# Reading a minibinder's interface with an ABM domain protein

The starting design is a 74-residue minibinder that lays two helices against its target, an ABM domain-containing protein from Pseudomonadota. All structures and binding effects described here are computed, not measured.

Target sequence: MIIREWRGRAARSRTAQYPTHFRTNVVPELRNVPGFLGATLSKREDGEQVEFVVLTRWQSMEAVRAFAGADPGRAVVEPGAVAALNDYDHTVRHYEIIEDIAPE

Starting design: QSEEEELKGELKRELQEMLEEMQEMYEIMFKLFDKMLEESESEEEEEEIEEMRERFVKMMSRLWRMVRKLERAL

Predicted structure:
């Protein structure tokens, strides 16, 4: 299983725009990709900005490429995300899950 | 036969390049919109710039989705 990590930052005056974009545009696309296992959108306040972290889970890198294209390490950031953010990752990291510990 | 597969591969690469060029373009445009907002002298001017920006986002999002859909089909 693979974790795909991507981050972006927004001005505090625009903090609702990226979550709205994510829910409305990104989630439906993710759900249509075979091998998508789930996602979390998290935030952290950092002075005048809010940082967002998107973590998506995938069965394999093949599933990731079905979503992200042939070069999954390069972020192709759609217009709605660029419009909502002051800054964002242009590269994307992928992690292989080697331990997945549930409570008890 | 590989001729069809070669054409599909070439078209896929061209669509990927198009997505990258589109991203560069709307990144530039959003920087321009932000600069126009910073230099704006009235609320009316700010509203007009924000409306242009929103319309631009909508148009580019439709184009992006279409190109993305074609690229993924190949």
């Amino acid at each position: 299983m693979i974790i795909r990590e991507w981050r972006g930052r927004a001005a505090r005056s625009r903090t609702a725009q990226y979550p709205t974009h994510f829910r409305t545009n990104v989630v439906p696309e993710l759900r249509n990709v075979p091998g998508f296992l789930g996602a979390t959108l998290s935030k952290r306040e950092d002075g005048e900005q809010v940082e967002f972290v998107v973590l998506t889970r995938w069965q394999s890198m093949e599933a990731v490429r079905a979503f992200a294209g042939a070069d999954p390490g390069r972020a192709v950031v759609e217009p709605g995300a660029v419009a909502a953010l002051n800054d964002y990752d242009h590269t994307v990291r992928h992690y292989e899950i080697i331990e997945d510990i549930a409570p008890e | 036969q590989s001729e069809e597969e070669e054409l599909k591969g070439e078209l896929k690469r061209e669509l990927q390049e198009m997505l990258e060029e589109m991203q560069e373009m709307y990144e530039i445009m959003f920087k321009l919109f932000d600069k126009m907002l910073e230099e704006s002298e009235s609320e009316e001017e700010e509203e007009e710039i924000e409306e242009m920006r929103e319309r631009f986002v909508k148009m580019m999002s439709r184009l992006w989705r279409m190109v993305r859909k074609l690229e993924r089909a190949l």

On binder helix 1, Glu20 pairs with target Arg74, Gln23 and Tyr26 hydrogen-bond to the backbone of target Val77, and Glu27 bonds to target Tyr88. Binder Phe30, with Arg53, Val57, Met60 and Trp64 from helix 2, covers the target stretch from Val76 to Ala83. Binder Arg68 reaches the backbone of target Phe67 and Ala68, and binder Arg72 pairs with target Glu29.

Each trial makes one change to the binder's parent sequence, meaning the best design so far.

## Contacts along both binder helices

Trial 1. Does E27V, in helix 1, favour or disfavour predicted binding?

Result: It disfavours predicted binding. Glu27 hydrogen-bonds to target Tyr88, whereas valine only rests against target Val82. Binder Gln23 also loses its backbone bond. These polar losses probably outweigh a new salt bridge between binder Arg68 and target Glu29.

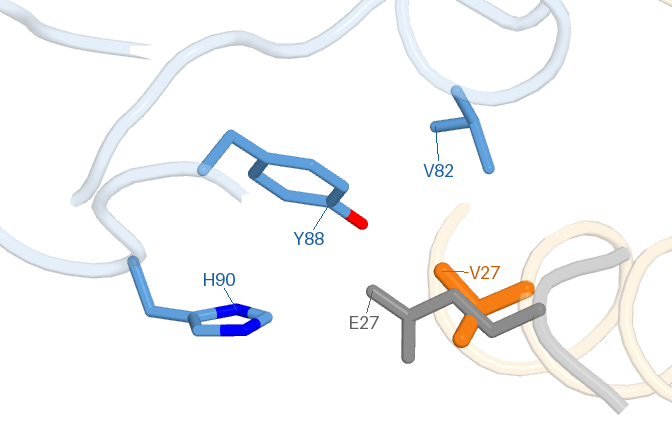
E27V near target Val82, Tyr88 and His90, with the old side chain gray, the new one orange and target residues blue. Here and below, any dashes link polar atoms that lie close in one sampled model; the text counts only contacts that most of the models share.

Trial 2. Is predicted binding lost with L37A, in helix 1?

Result: Yes, it declines in the model. Leu37 only grazes target Arg14, and alanine makes no lasting contact. The Arg68 salt bridge appears again, so the contacts leave the decline largely unexplained.

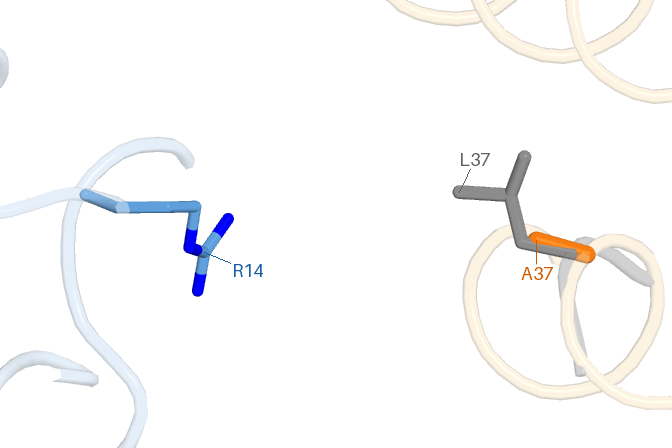
L37A and target Arg14.

Trial 3. Is the W64Y variant, changed in helix 2, expected to out-bind the parent sequence?

Result: No, it is predicted to fall short. Trp64 spans target Val76, Glu78 and Pro79, while tyrosine lets go of Val76. The broader indole ring seems to cover this patch better.

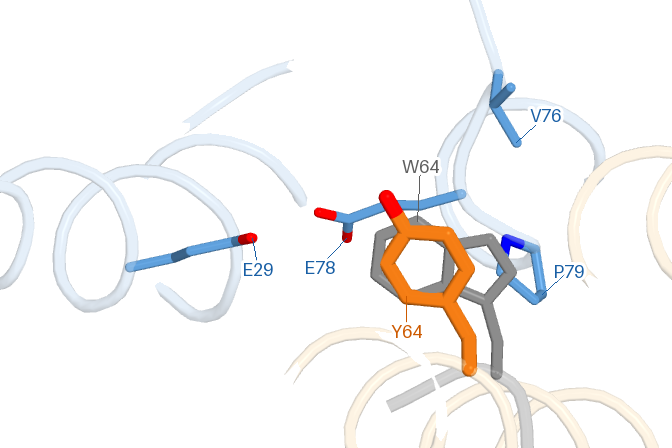
W64Y with target Glu29, Val76, Glu78 and Pro79.

Trial 4. Does E50G, in helix 2, help or hinder modelled binding?

Result: It helps modelled binding, and E50G joins the parent sequence. Glu50 merely brushes target Arg14, and glycine has no stable contact. Binder Arg68 gains its bridge to target Glu29, but it also does so in the poorer E27V and L37A variants, so the cause is unclear.

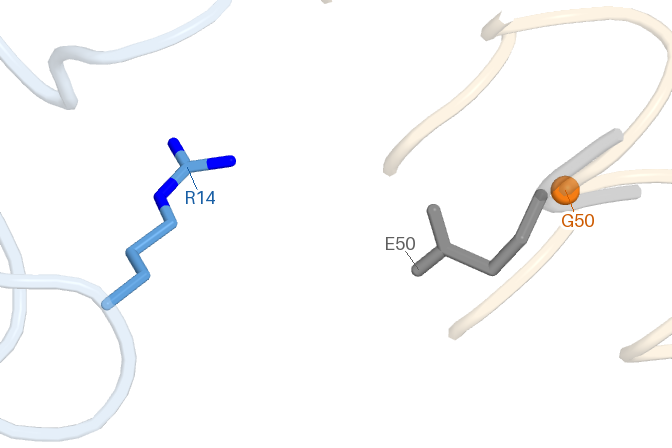
E50G and target Arg14.

## Around target Tyr88, Gly80 and Arg74

Trial 5. Is predicted binding lost with E27K?

Result: Yes, it is predicted to decline sharply. Lysine stays against target Tyr88 and bonds to His90, but gives up glutamate's Tyr88 hydrogen bond and Val82 contact. Binder Gln23 leaves target Val77 and binder Val57 leaves target Ala83, although binder Asp34 gains a bridge to target Arg14. Reversing the charge appears to unsettle the neighbouring contacts.

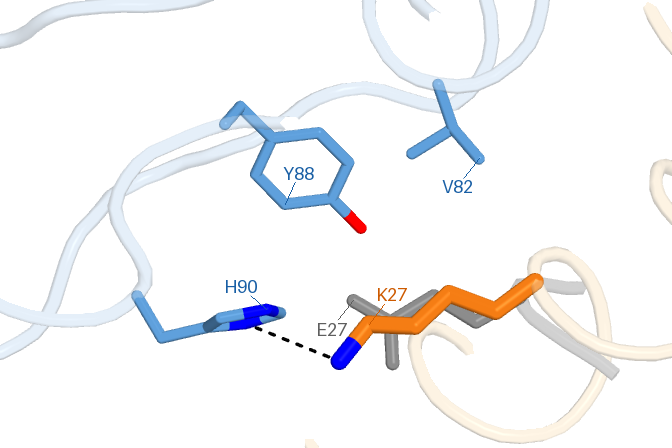
E27K beside target Val82, Tyr88 and His90.

Trial 6. Can the S61H variant, changed in helix 2, out-bind the parent sequence in the model?

Result: No, its predicted binding is weaker. Ser61 lightly touches target Pro79 and Gly80. Histidine presses against both, plus Asn25 and Glu78, and hydrogen-bonds to His21 and the Gly80 backbone. However, binder Arg68 loses its salt bridge. The ring may crowd a spot better suited to a small residue.

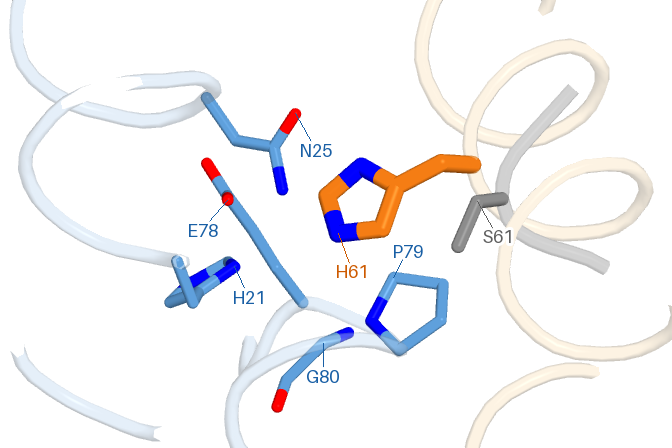
S61H among target His21, Asn25, Glu78, Pro79 and Gly80.

Trial 7. Does E20R, in helix 1, favour or disfavour computed binding?

Result: It does neither in the prediction, and Glu20 stays. Arginine replaces the salt bridge to target Arg74 with contact between like charges. That bridge may be worth little, as is common for pairs exposed to water.

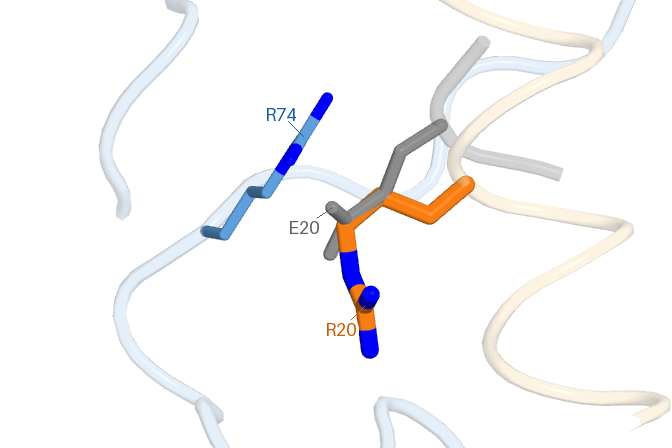
E20R and target Arg74.

Trial 8. Is predicted binding lost with Q23W, in helix 1?

Result: No, the model shows a gain, and Q23W is carried forward. Gln23 touches target Val76 and Val77 and bonds to the Val77 backbone. Tryptophan instead lies against Arg74, Ala75, Val77, Tyr88 and His90, and hydrogen-bonds to Tyr88. Covering this wider surface probably repays the lost backbone bond and binder Val57's loosened contact with target Ala83.

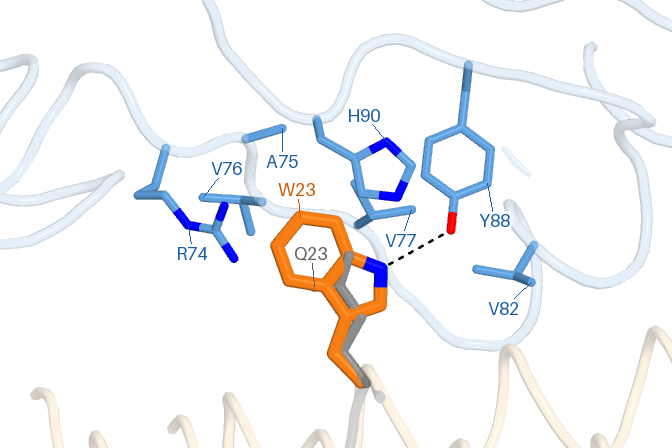
Q23W with target Arg74, Ala75, Val76, Val77, Val82, Tyr88 and His90.

## Target Arg14 and the surface from Pro79 to His90

Trial 9. Is the D34N variant, changed in helix 1, expected to out-bind the parent sequence?

Result: No, it is predicted to fall far short. Asp34 only skims target Arg14, yet with asparagine the binder cannot be placed reliably. The two side chains are similar in size, which suggests that the negative charge matters.

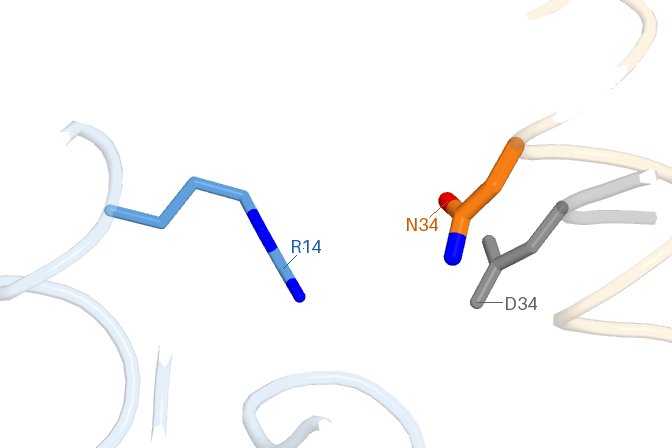
D34N and target Arg14.

Trial 10. Does F30Y, in helix 1, favour or disfavour predicted binding?

Result: It strongly disfavours predicted binding. Phe30 sits against target Pro79, Val82 and Ala83, while the variant has no dependable docked position. This nonpolar patch may offer neither room nor a partner for the added hydroxyl.

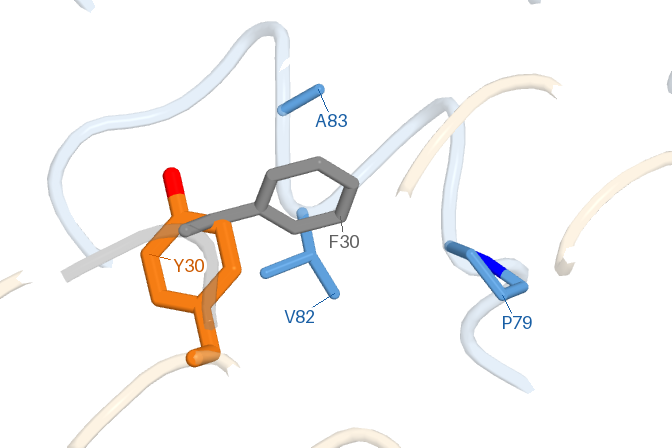
F30Y beside target Pro79, Val82 and Ala83.

Trial 11. Is modelled binding lost with E27M?

Result: Yes, it falls steeply in the model. Glu27 now hydrogen-bonds to both target Tyr88 and His90, and with methionine the arrangement of the complex is uncertain. Together with valine and lysine, this points to a need for the carboxylate.

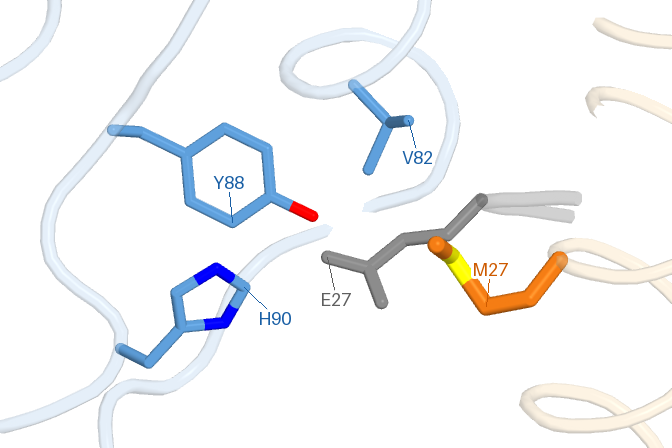
E27M near target Val82, Tyr88 and His90.

Trial 12. Can the V57L variant, changed in helix 2, out-bind the parent sequence in the prediction?

Result: Yes, it is predicted to, and V57L enters the parent sequence. Val57 hardly reaches target Gly80 and Ala83, whereas leucine settles against Pro79 and Ala83. The longer side chain probably closes a nonpolar gap, and leucine also suits helices better.

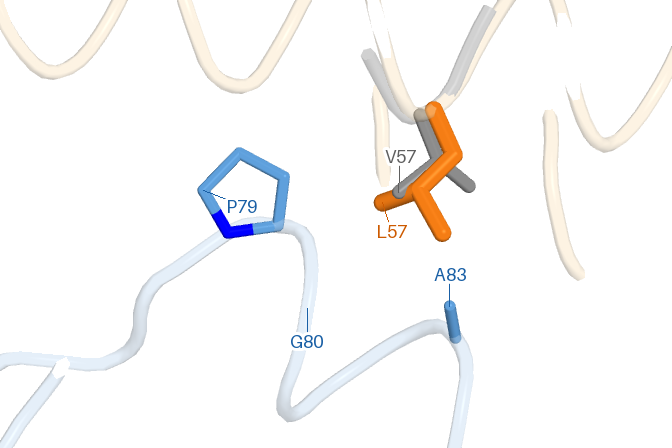
V57L with target Pro79, Gly80 and Ala83.

Trial 13. Does F30S help or hinder predicted binding?

Result: It greatly hinders predicted binding, and no reliable complex emerges. Small, polar serine presumably cannot replace the ring's cover of target Pro79, Val82 and Ala83.

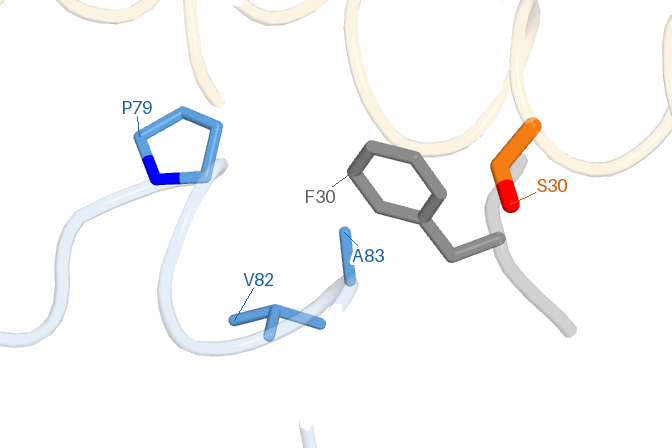
F30S near target Pro79, Val82 and Ala83.

Trial 14. Is computed binding lost with F30L?

Result: Yes, it drops heavily in the prediction, leaving the binder's placement in doubt. Leucine is hydrophobic too, so the same patch appears to need phenylalanine's size or flat shape as well.

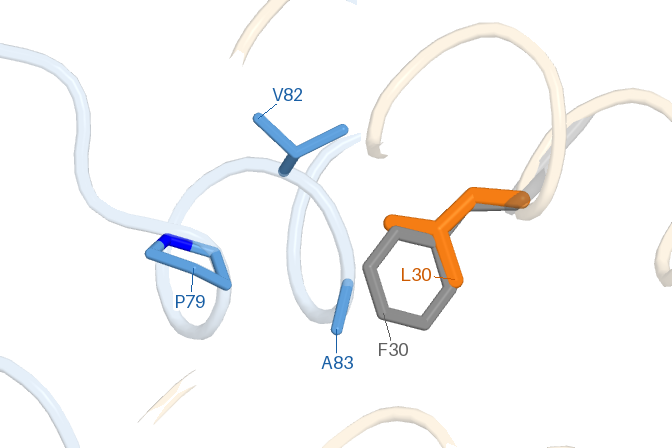
F30L laid onto the earlier design's pose, with target Pro79, Val82 and Ala83.

## Around target Ala66 and Ala83

Trial 15. Is the R72F variant, changed in helix 2, expected to out-bind the parent sequence?

Result: No, the prediction is roughly a tie, and Arg72 stays. Arginine here bonds to the backbone of target Ala66 and Phe67, while phenylalanine only grazes Ala66. These peripheral bonds seem to add little.

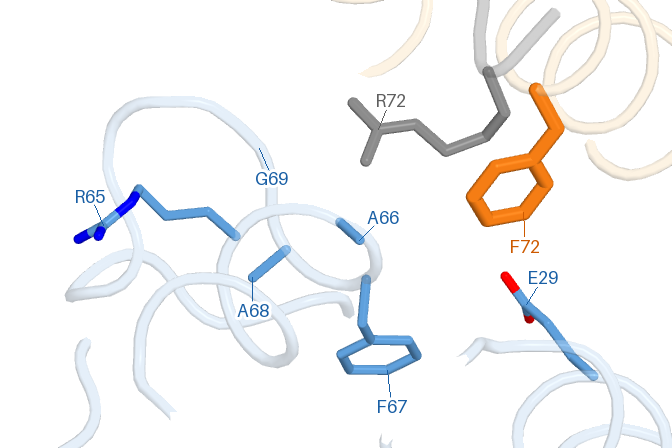
R72F with target Glu29, Arg65, Ala66, Phe67, Ala68 and Gly69.

Trial 16. Does F30A favour or disfavour modelled binding?

Result: It strongly disfavours modelled binding and yields no trustworthy placement. A methyl group likely leaves a hollow where the ring meets target Pro79, Val82 and Ala83, again suggesting that a close fit matters.

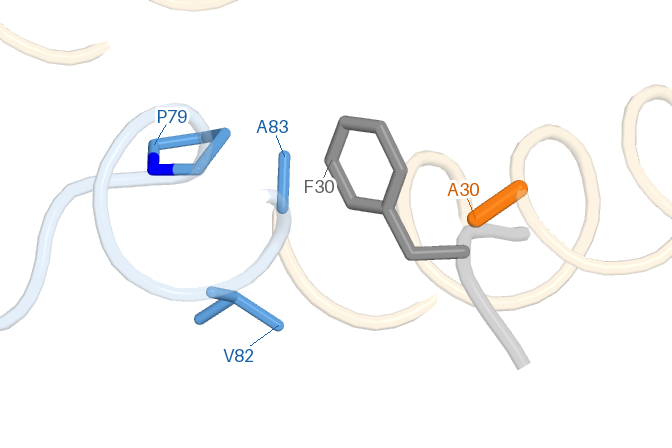
F30A beside target Pro79, Val82 and Ala83.

Trial 17. Is predicted binding lost with R53F, in helix 2?

Result: Yes, the predicted loss is large, and the docking becomes uncertain. Despite lying near the like charge of target Arg14, Arg53 rests on target Ala83 and hydrogen-bonds to its backbone. A phenyl ring cannot supply that bond, which may explain the loss.

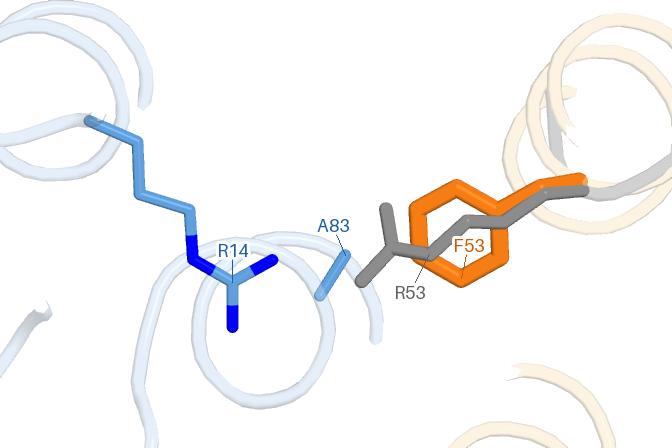
R53F laid onto the earlier design's pose, with target Arg14 and Ala83.

Trial 18. Can the R53Q variant out-bind the parent sequence in the model?

Result: No, it is predicted to fall far short, with no settled position on the target. Glutamine can donate hydrogen bonds but is shorter and neutral, so the contact with target Ala83 may depend on arginine's reach or charge.

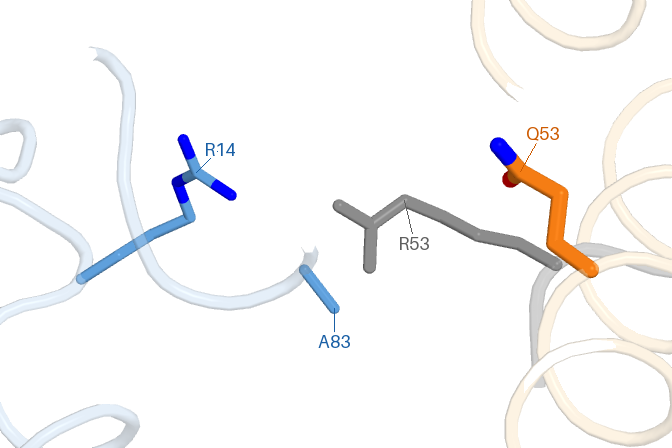
R53Q near target Arg14 and Ala83.

## The assembled interface

The best design carries Q23W, E50G and V57L. Its predicted binding is far better than the starting design's, and its interface is modelled with confidence.

Final design: QSEEEELKGELKRELQEMLEEMWEMYEIMFKLFDKMLEESESEEEEEEIGEMRERFLKMMSRLWRMVRKLERAL

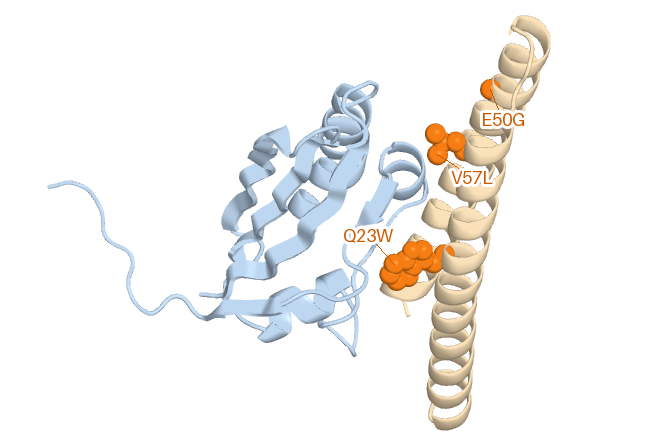
The whole final complex, with the target pale blue, the binder pale orange and side chains that differ from the start as orange spheres.

## What this target wants

The predictions favour close nonpolar cover of target Pro79, Val82 and Ala83, with phenylalanine at binder position 30 and leucine at 57. Tryptophans suit the flanks: binder position 23 spans the Arg74 loop and Tyr88, and position 64 covers Val76, Glu78 and Pro79. Binder Tyr26 and Met60 also meet Pro79, but are untested.

The favoured charged residues are binder Glu27 for target Tyr88 and His90, binder Arg53 for the Ala83 backbone, and binder Asp34, which forms a salt bridge with target Arg14 in the final model. Gly50 and Leu37 are preferred for less obvious reasons, while positions 20 and 72 each tolerate a very different side chain.

The predictions argue against shrinking or hydroxylating Phe30, removing the charges at 27, 34 or 53, and putting a bulky residue such as histidine at 61, even when it adds contacts.